Our starting design was an antibody Fv, modelled against methylated-DNA--[protein]-cysteine S-methyltransferase, a DNA repair protein. Its heavy chain (HC) lay mainly along a helix of the target, while its light chain (LC) met the neighbouring loops and the C-terminal tail.

Here is the target: MNLKGTKFQIKVWNYLKKIPKGEIRTYLQVAKAIGKPKAHRAVANAIGKNPYAPKIPCHRVIRSDGGLGGYSGRGGIKTKLRLLRSEKVNI

And here is the starting design: VH: QVHLQQSGAELLRPGTSVKMSCKASGYSFDIYTLGWTKQRPGHGLEWIGDILLLLDDVNYNEKFKGKATLTADKSSSTAYMQFSSLTSEDSAIYYCARKEYSLDSDYYKYYWGQGTSVTVSS VL: DIILTQDELSNPVTSGESVSISCRSSKSLLSSNGNNRLNWFLQRPGQSPQLLIYLASNRASGVSDRFSGSGSGTDFTLEISRVKAEDVGVYYCQQFLSFPLTFGGGTKLEIK

Modelled complex:
Amino acid sequence: MNLKGTKFQIKVWNYLKKIPKGEIRTYLQVAKAIGKPKAHRAVANAIGKNPYAPKIPCHRVIRSDGGLGGYSGRGGIKTKLRLLRSEKVNI
Amino acid sequence: QVHLQQSGAELLRPGTSVKMSCKASGYSFDIYTLGWTKQRPGHGLEWIGDILLLLDDVNYNEKFKGKATLTADKSSSTAYMQFSSLTSEDSAIYYCARKEYSLDSDYYKYYWGQGTSVTVSS
Amino acid sequence: DIILTQDELSNPVTSGESVSISCRSSKSLLSSNGNNRLNWFLQRPGQSPQLLIYLASNRASGVSDRFSGSGSGTDFTLEISRVKAEDVGVYYCQQFLSFPLTFGGGTKLEIK
Repeated sequence: MNLKGTKFQIKVWNYLKKIPKGEIRTYLQVAKAIGKPKAHRAVANAIGKNPYAPKIPCHRVIRSDGGLGGYSGRGGIKTKLRLLRSEKVNI
Repeated sequence: QVHLQQSGAELLRPGTSVKMSCKASGYSFDIYTLGWTKQRPGHGLEWIGDILLLLDDVNYNEKFKGKATLTADKSSSTAYMQFSSLTSEDSAIYYCARKEYSLDSDYYKYYWGQGTSVTVSS
Repeated sequence: DIILTQDELSNPVTSGESVSISCRSSKSLLSSNGNNRLNWFLQRPGQSPQLLIYLASNRASGVSDRFSGSGSGTDFTLEISRVKAEDVGVYYCQQFLSFPLTFGGGTKLEIK
């Protein structure tokens, strides 16, 4: 897949591809994983601009307080819940 | 402000079935799951299954597959649970419970109905 | 199935004292995002359960700051400070890491 975006966006999206089905991460965990632990707001923005959902699984990232956060893919938050539930993730 | 009103107590004979209801009222968020839980004296709480009401998507505890059927009527904001082939082991209080989600906050709400008492007489 | 074990309180608690209620899980409840998938509920006599603590340590809306949750992985604790008559009931932990959702056996709190 040839990703089109800023250097930072592509770094975030490449990490998201590595999150296994049935697992989830927080926005802070994503930021830490890409070596930018203080950039969790910028990470959230990059995730929100993911044009490759659900193939790049942004639905697998939620808030640290257990909140769902947004979903950039078709169908919005309803689709995020459907995907997580089908992957047997309880939130 | 969400209130879950469950149907009244049931006294039933073995081998019959029962359908109980759980009606939501008050202000609510768009996205929630509605679960059902069995409570027998001395046996604690046992999860039966849940339904994501908006999508009619149901998960069952394997123990209750074939025994329980979860459905919902979105227009009346009412969920239903039907139990078949009743035995004395089905005598319990059955609760519905609603877990709500919000996009705009770290808000986490969990509401329980008042319970429906089911007694299966021998 | 994930089994949750709760110890009994051996004696009624004196009003105004503190009490700790334990919940042990047969499997770690720590999800891949770092949240522990554990809730605490209180069921007062003759009432339905009420959520007290979610994700192991977060107080639900409207719950007194006398209640606090702690622990991670397999060992969890509910602390109740300055115990009052209204705290009487059965306390249940619940895991929601994996299906089926399961509850602990409950811990009864009584005041002498």

Every effect I describe was judged from a predicted interface, so structures and outcomes alike were computed rather than measured. Numbering is sequential along each chain. Binder residues carry HC or LC, and unlabelled residues belong to the target.

On the helix, Arg85 formed salt bridges with HC Asp50 and HC Asp57 and rested against HC Leu52. Nearby, HC Ile31 and HC Leu103 covered Ile77, and HC Tyr101 lay against Leu68 and Ile91. LC Arg37, LC Phe96 and LC Phe99 gathered around the tail residues Asn90 and Ile91, while LC Ser32 and LC Asn33 hydrogen-bonded to the backbone of Ile24. This design was our initial incumbent.

With HC D57E/LC F96N installed, the first mutant was predicted to be an inferior binder. It could not be placed reliably on the target. Glutamate kept the charge facing Arg85 but lengthened its reach, and asparagine removed the ring that had lain against Ile91. Either could have been responsible.

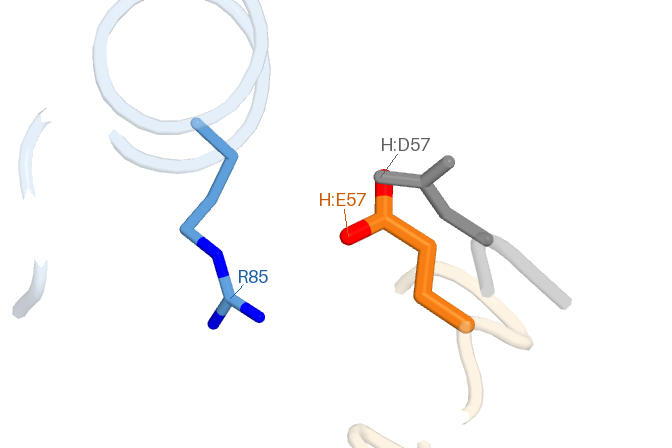
HC D57E is shown beside Arg85, with the old side chain gray, the new one orange and the target blue. The close-ups each come from a single predicted structure, whose polar contacts are dashed; the discussion ignores those that don't recur across predictions.

Our model estimated that HC L103I/LC F99V greatly diminished binding. The original side chains had touched Ile77 and Asn90, respectively. Both replacements branch close to the backbone and may have fitted poorly, although no dependable structure emerged to check that.

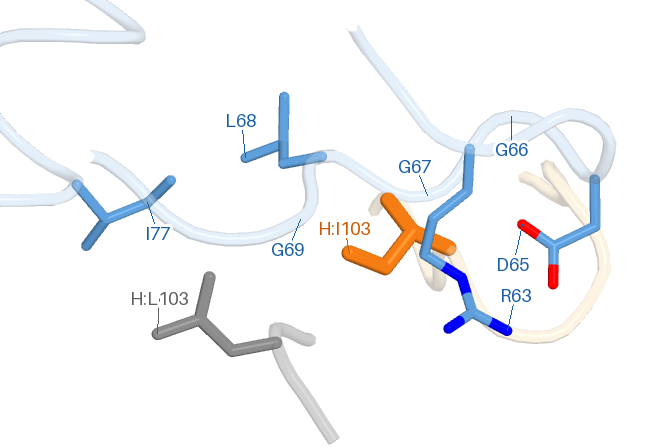
HC L103I is overlaid on the incumbent's pose, near Leu68, Gly69 and Ile77.

For HC N59K/LC G34A, we expected binding to be much weaker than the incumbent's. HC Asn59 had only grazed Arg85, as LC Gly34 had Gln29, and the mutant's placement was uncertain. Such light contacts did not explain so large a loss.

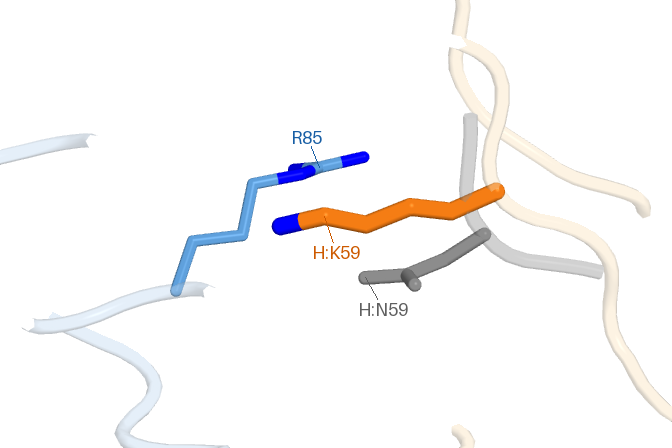
HC N59K is superimposed on the incumbent's pose beside Arg85.

Judged against the incumbent, HC D57H/LC L101I conferred diminished binding in the prediction. Histidine removed a negative charge that had paired with Arg85, whereas LC Leu101 had scarcely reached Asn90. It was tempting to blame the salt bridge, but the substitutions came together and left no trustworthy geometry.

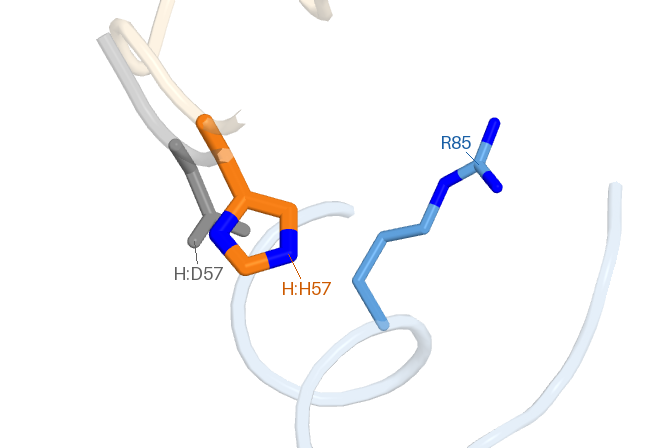
HC D57H appears beside Arg85.

Per the model, HC D50N/LC S32G probably lowered affinity sharply. No clear binding arrangement emerged. Asparagine neutralized another partner of Arg85, and glycine removed the hydroxyl that had bonded to the Ile24 backbone, so both patches may have suffered.

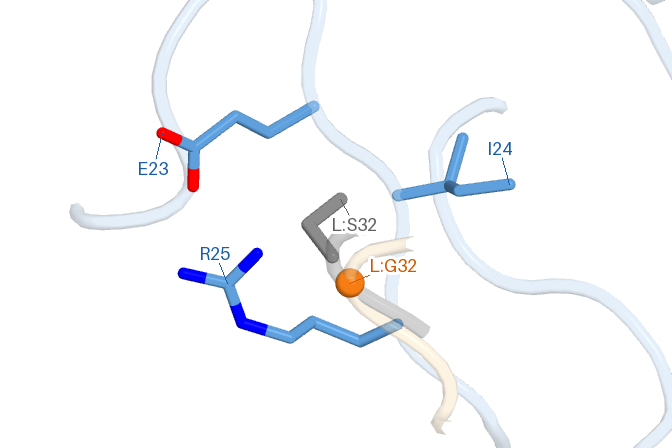
LC S32G is laid over the incumbent's pose near Glu23, Ile24 and Arg25.

Predicted binding after HC L52S/HC S105N/LC R37Y/LC L55M deteriorated severely. The mutant, whose position remained unresolved, gave up the leucine against Arg85 and the arginine that held Asn90 and Ile91. Those seemed likelier causes than the others, since HC Ser105 had no lasting contact and LC Leu55 only brushed Asp65 and Gly66.

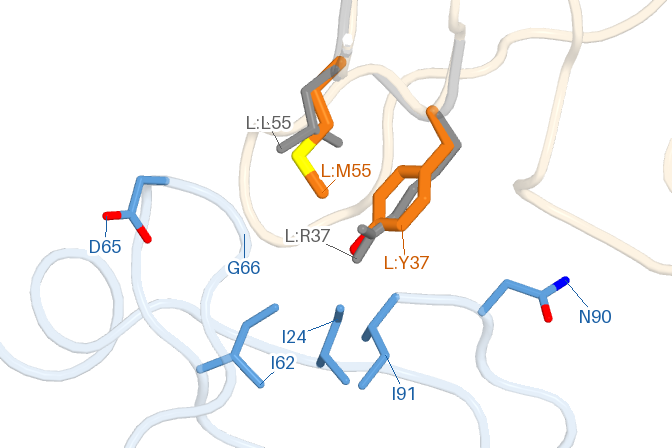
LC R37Y/LC L55M is overlaid on the incumbent's pose, with Asp65, Gly66, Asn90 and Ile91.

Carrying LC Y54K/LC F99E, the next mutant was predicted to be a far inferior binder. Charges replaced a framework ring at the edge of Asp65 and a loop ring against Asn90. Lost aromatic packing was a plausible cause, though the new contacts could not be established.

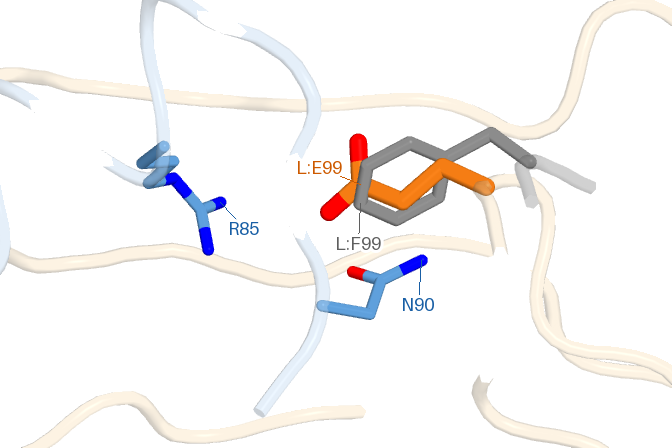
LC F99E is superimposed on the incumbent's pose near Arg85 and Asn90.

The model estimated that HC L103E/LC S98T boosted binding. HC Glu103 kept the contact with Ile77 and also reached Gly69 and Gly70, whose exposed backbone may suit a flexible side chain with a polar tip. LC Thr98 lost the serine's faint touch on Asn90, and backbone hydrogen bonds from HC Asp50 to Arg85 and LC Ser32 to Gln29 disappeared. Neither substitution was tested alone, and both passed into the new incumbent.

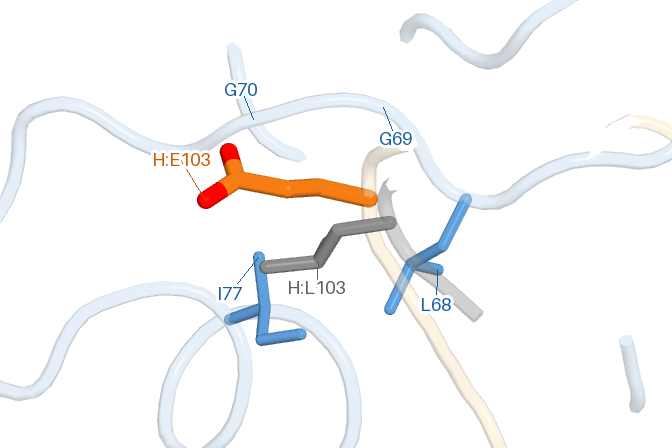
HC L103E is shown with Leu68, Gly69, Gly70 and Ile77.

For LC N33D, we expected stronger binding than the incumbent's. Aspartate stayed against Ile24 and reached Ile62, giving up the packing on Arg25 and Thr26 and the hydrogen bonds to Ile24 and Gln29. Meanwhile, LC Ser32 regained its bond to Gln29, and LC Asn35 bonded to the Ser64 backbone. Perhaps the loop as a whole sat better. This substitution was carried forward.

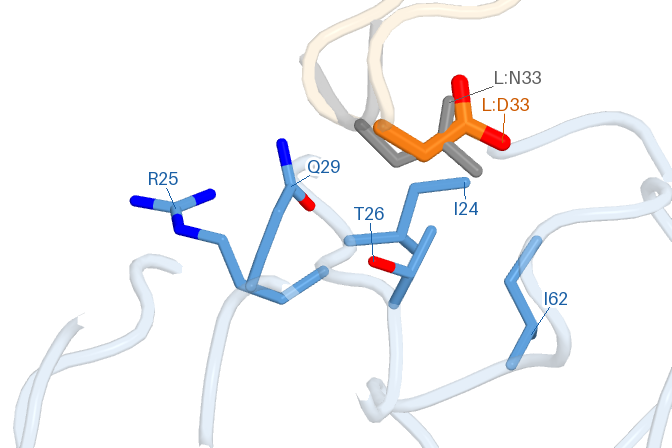
LC N33D appears among Ile24, Arg25, Thr26, Gln29 and Ile62.

Set against that incumbent, HC D57Q/HC D104T conferred essentially no change in modelled binding. Glutamine traded the salt bridge for packing and hydrogen bonds with Arg85 and Arg82, while HC position 104 had no persistent contact either way. A charge at HC position 57 therefore looked dispensable when other contacts compensated. The incumbent stayed.

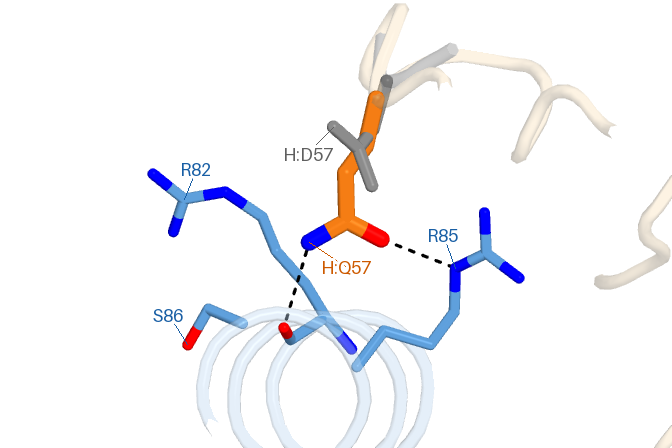
HC D57Q is shown with Arg82, Arg85 and Ser86.

According to the model, HC N59D probably lowered affinity a great deal. The asparagine had only skimmed Arg85, yet this substitution alone left the binder without a convincing placement. An acid near arginine might have seemed attractive, but with HC Asp50 and HC Asp57 already there, it may have crowded like charges or removed a useful hydrogen-bond donor.

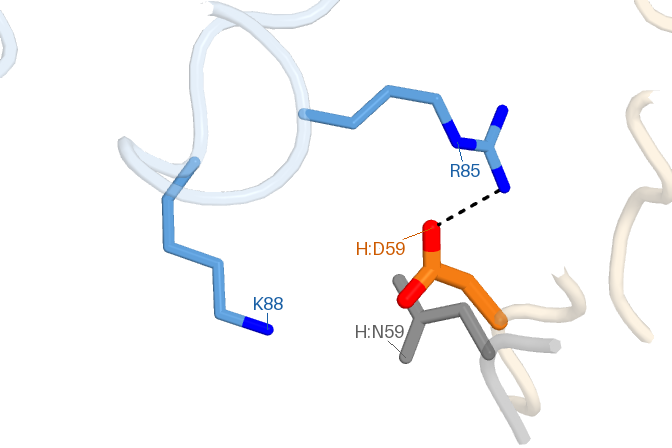
HC N59D appears near Arg85 and Lys88.

Computed binding after HC Y32S/HC T33E/HC D106A/LC F96Y improved. Where threonine had hardly reached Arg85, HC Glu33 formed a salt bridge with it and also lay against Leu81. HC Ala106 rested on Asp65, removing a close approach between negative charges. LC Tyr96 kept the backbone bond to Asn90 and the packing on Ile91, though it no longer packed against Asn90, and LC Arg37 regained contact with Ile91. HC position 32 made no steady contact before or after. Better charge matching was a reasonable inference, but the credit belonged to the set, which entered the incumbent together.

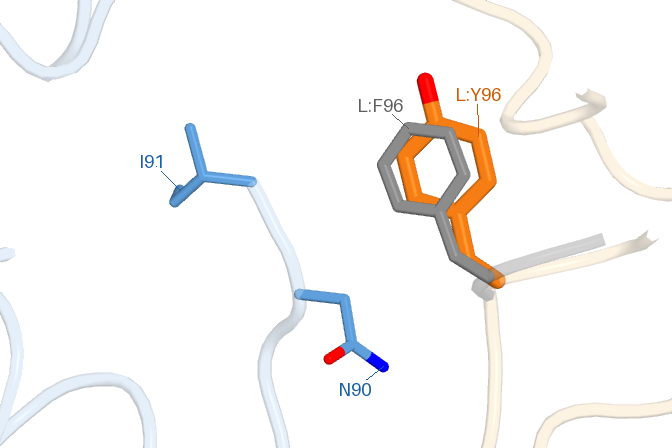
LC F96Y is shown beside Asn90 and Ile91.

With HC Y101M/LC Y96T in place, the binder was predicted to be far inferior. Methionine kept Leu81 but lost Leu68 and Ile91, and threonine kept the backbone bond to Asn90 but also let go of Ile91. Packing along the helix thinned too. A new backbone bond between HC Glu103 and Gly69 apparently could not make up for the missing rings.

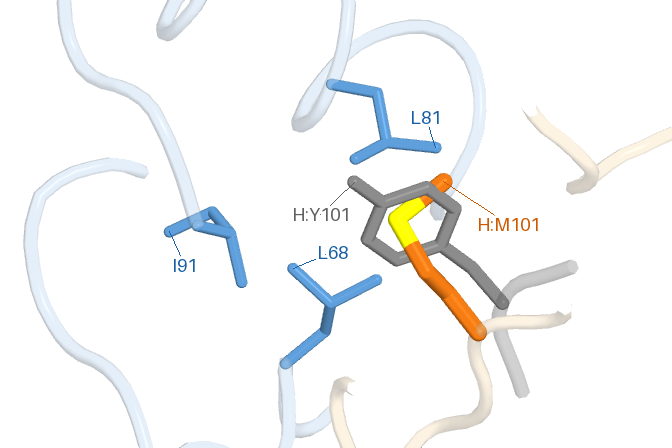
HC Y101M appears with Leu68, Leu81 and Ile91.

Our model estimated that HC N59Q/LC D33Q greatly diminished binding. In the incumbent, HC Asn59 now hydrogen-bonded to Lys88, and glutamine exchanged that bond for packing on Arg85. LC Gln33 added hydrogen bonds to Arg25, Gln29 and Ile62, but elsewhere some HC contacts with Leu81, Arg82 and Asp65 were lost. The longer side chains may have shifted the binder, gaining local contacts at the expense of overall fit.

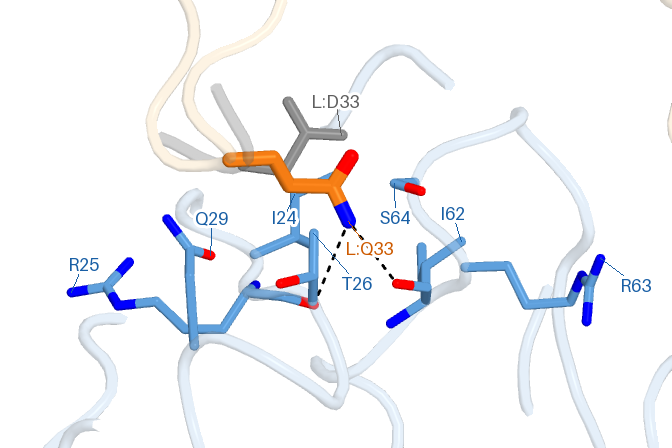
LC D33Q is shown among Ile24, Arg25, Thr26, Gln29 and Ile62.

For LC R37E, we expected much weaker binding than the incumbent's. Arginine had bonded to the Asn90 backbone and leaned on Ile91, and the mutant had no well-defined position. Glutamate cannot donate that hydrogen bond, and it may also have been repelled by the terminal carboxylate of Ile91.

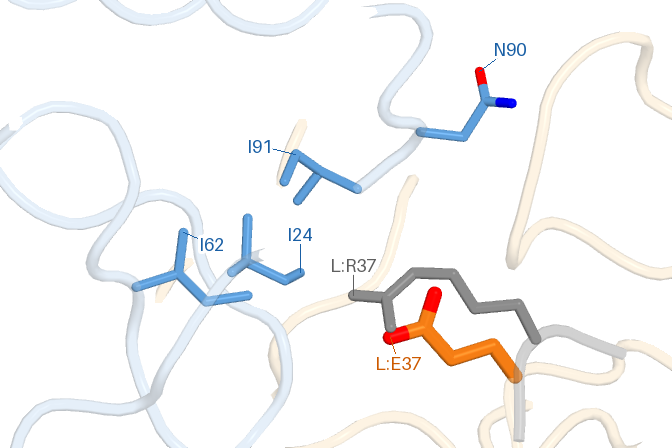
LC R37E is overlaid on the incumbent's pose with Ile24, Ile62, Asn90 and Ile91.

Compared with the incumbent, LC S32Y/LC R37I conferred greatly diminished predicted binding. Tyrosine retained the contacts with Glu23 and Gln29 but lost the bond to Ile24, while isoleucine no longer held the tail. Some HC packing on Leu81, Arg82 and Asp65 went as well. This again suggested that bonds to the target's backbone mattered here.

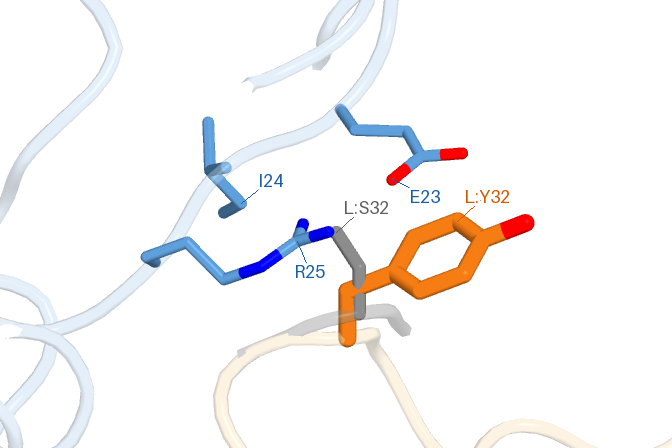
LC S32Y appears beside Glu23, Ile24 and Arg25.

Per the model, LC D33G probably lowered affinity. Aspartate had rested against Ile24, whereas glycine only brushed Ile24, Thr26 and Gln29. LC Ser32 picked up packing on Ile24, but LC Asn35 lost its bond to Ser64, perhaps because glycine loosened the loop. The incumbent was retained.

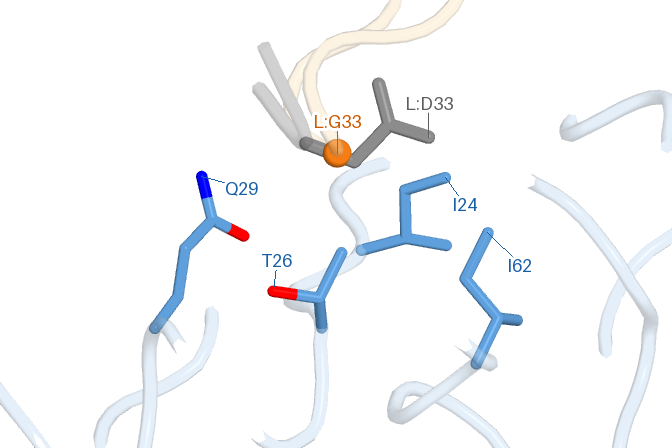
LC D33G is shown with Ile24, Thr26, Gln29 and Ile62.

The best design overall thus carried HC Y32S/T33E/L103E/D106A and LC N33D/F96Y/S98T. It was predicted to bind far better than the starting design, and its interface was modelled with confidence.

Here is its sequence: VH: QVHLQQSGAELLRPGTSVKMSCKASGYSFDISELGWTKQRPGHGLEWIGDILLLLDDVNYNEKFKGKATLTADKSSSTAYMQFSSLTSEDSAIYYCARKEYSEDSAYYKYYWGQGTSVTVSS VL: DIILTQDELSNPVTSGESVSISCRSSKSLLSSDGNNRLNWFLQRPGQSPQLLIYLASNRASGVSDRFSGSGSGTDFTLEISRVKAEDVGVYYCQQYLTFPLTFGGGTKLEIK

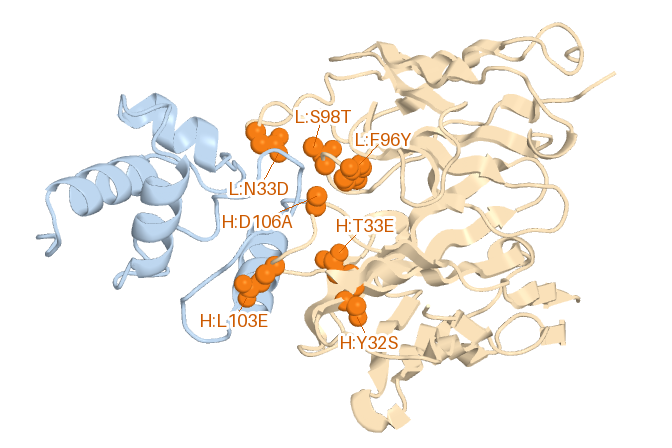
The whole final complex has the target in pale blue, the binder in pale orange and the side chains that differ from the start as orange spheres.

So what did this target want from a binder? On the helix, the predictions favored acidic side chains around Arg85, at HC positions 33, 50 and 57, although glutamine appeared tolerable at 57. Hydrophobic residues at HC positions 31, 52 and 55 covered the adjoining helix surface. Near Lys88, HC position 59 did best as asparagine, though only the aspartate replacement was tested alone.

At the tail, the predictions favored LC Arg37 bonding to the Asn90 backbone, aromatic rings at HC position 101 and LC position 96 against Ile91, and another at LC position 99 against Asn90. Near Ile24 they favored short polar side chains, LC Ser32 and LC Asp33, with LC Asn35 reaching Ser64. Glutamate at HC position 103, beside Gly70, and a small neutral residue at HC position 106, facing Asp65, both belonged to favored combinations.

The predictions argued against reversing the charge at LC position 37, adding an acid at HC position 59 and putting glycine at LC position 33. With less certainty, because those substitutions came in groups, they also discouraged stripping the rings from around the tail or leaving a negative charge opposite Asp65.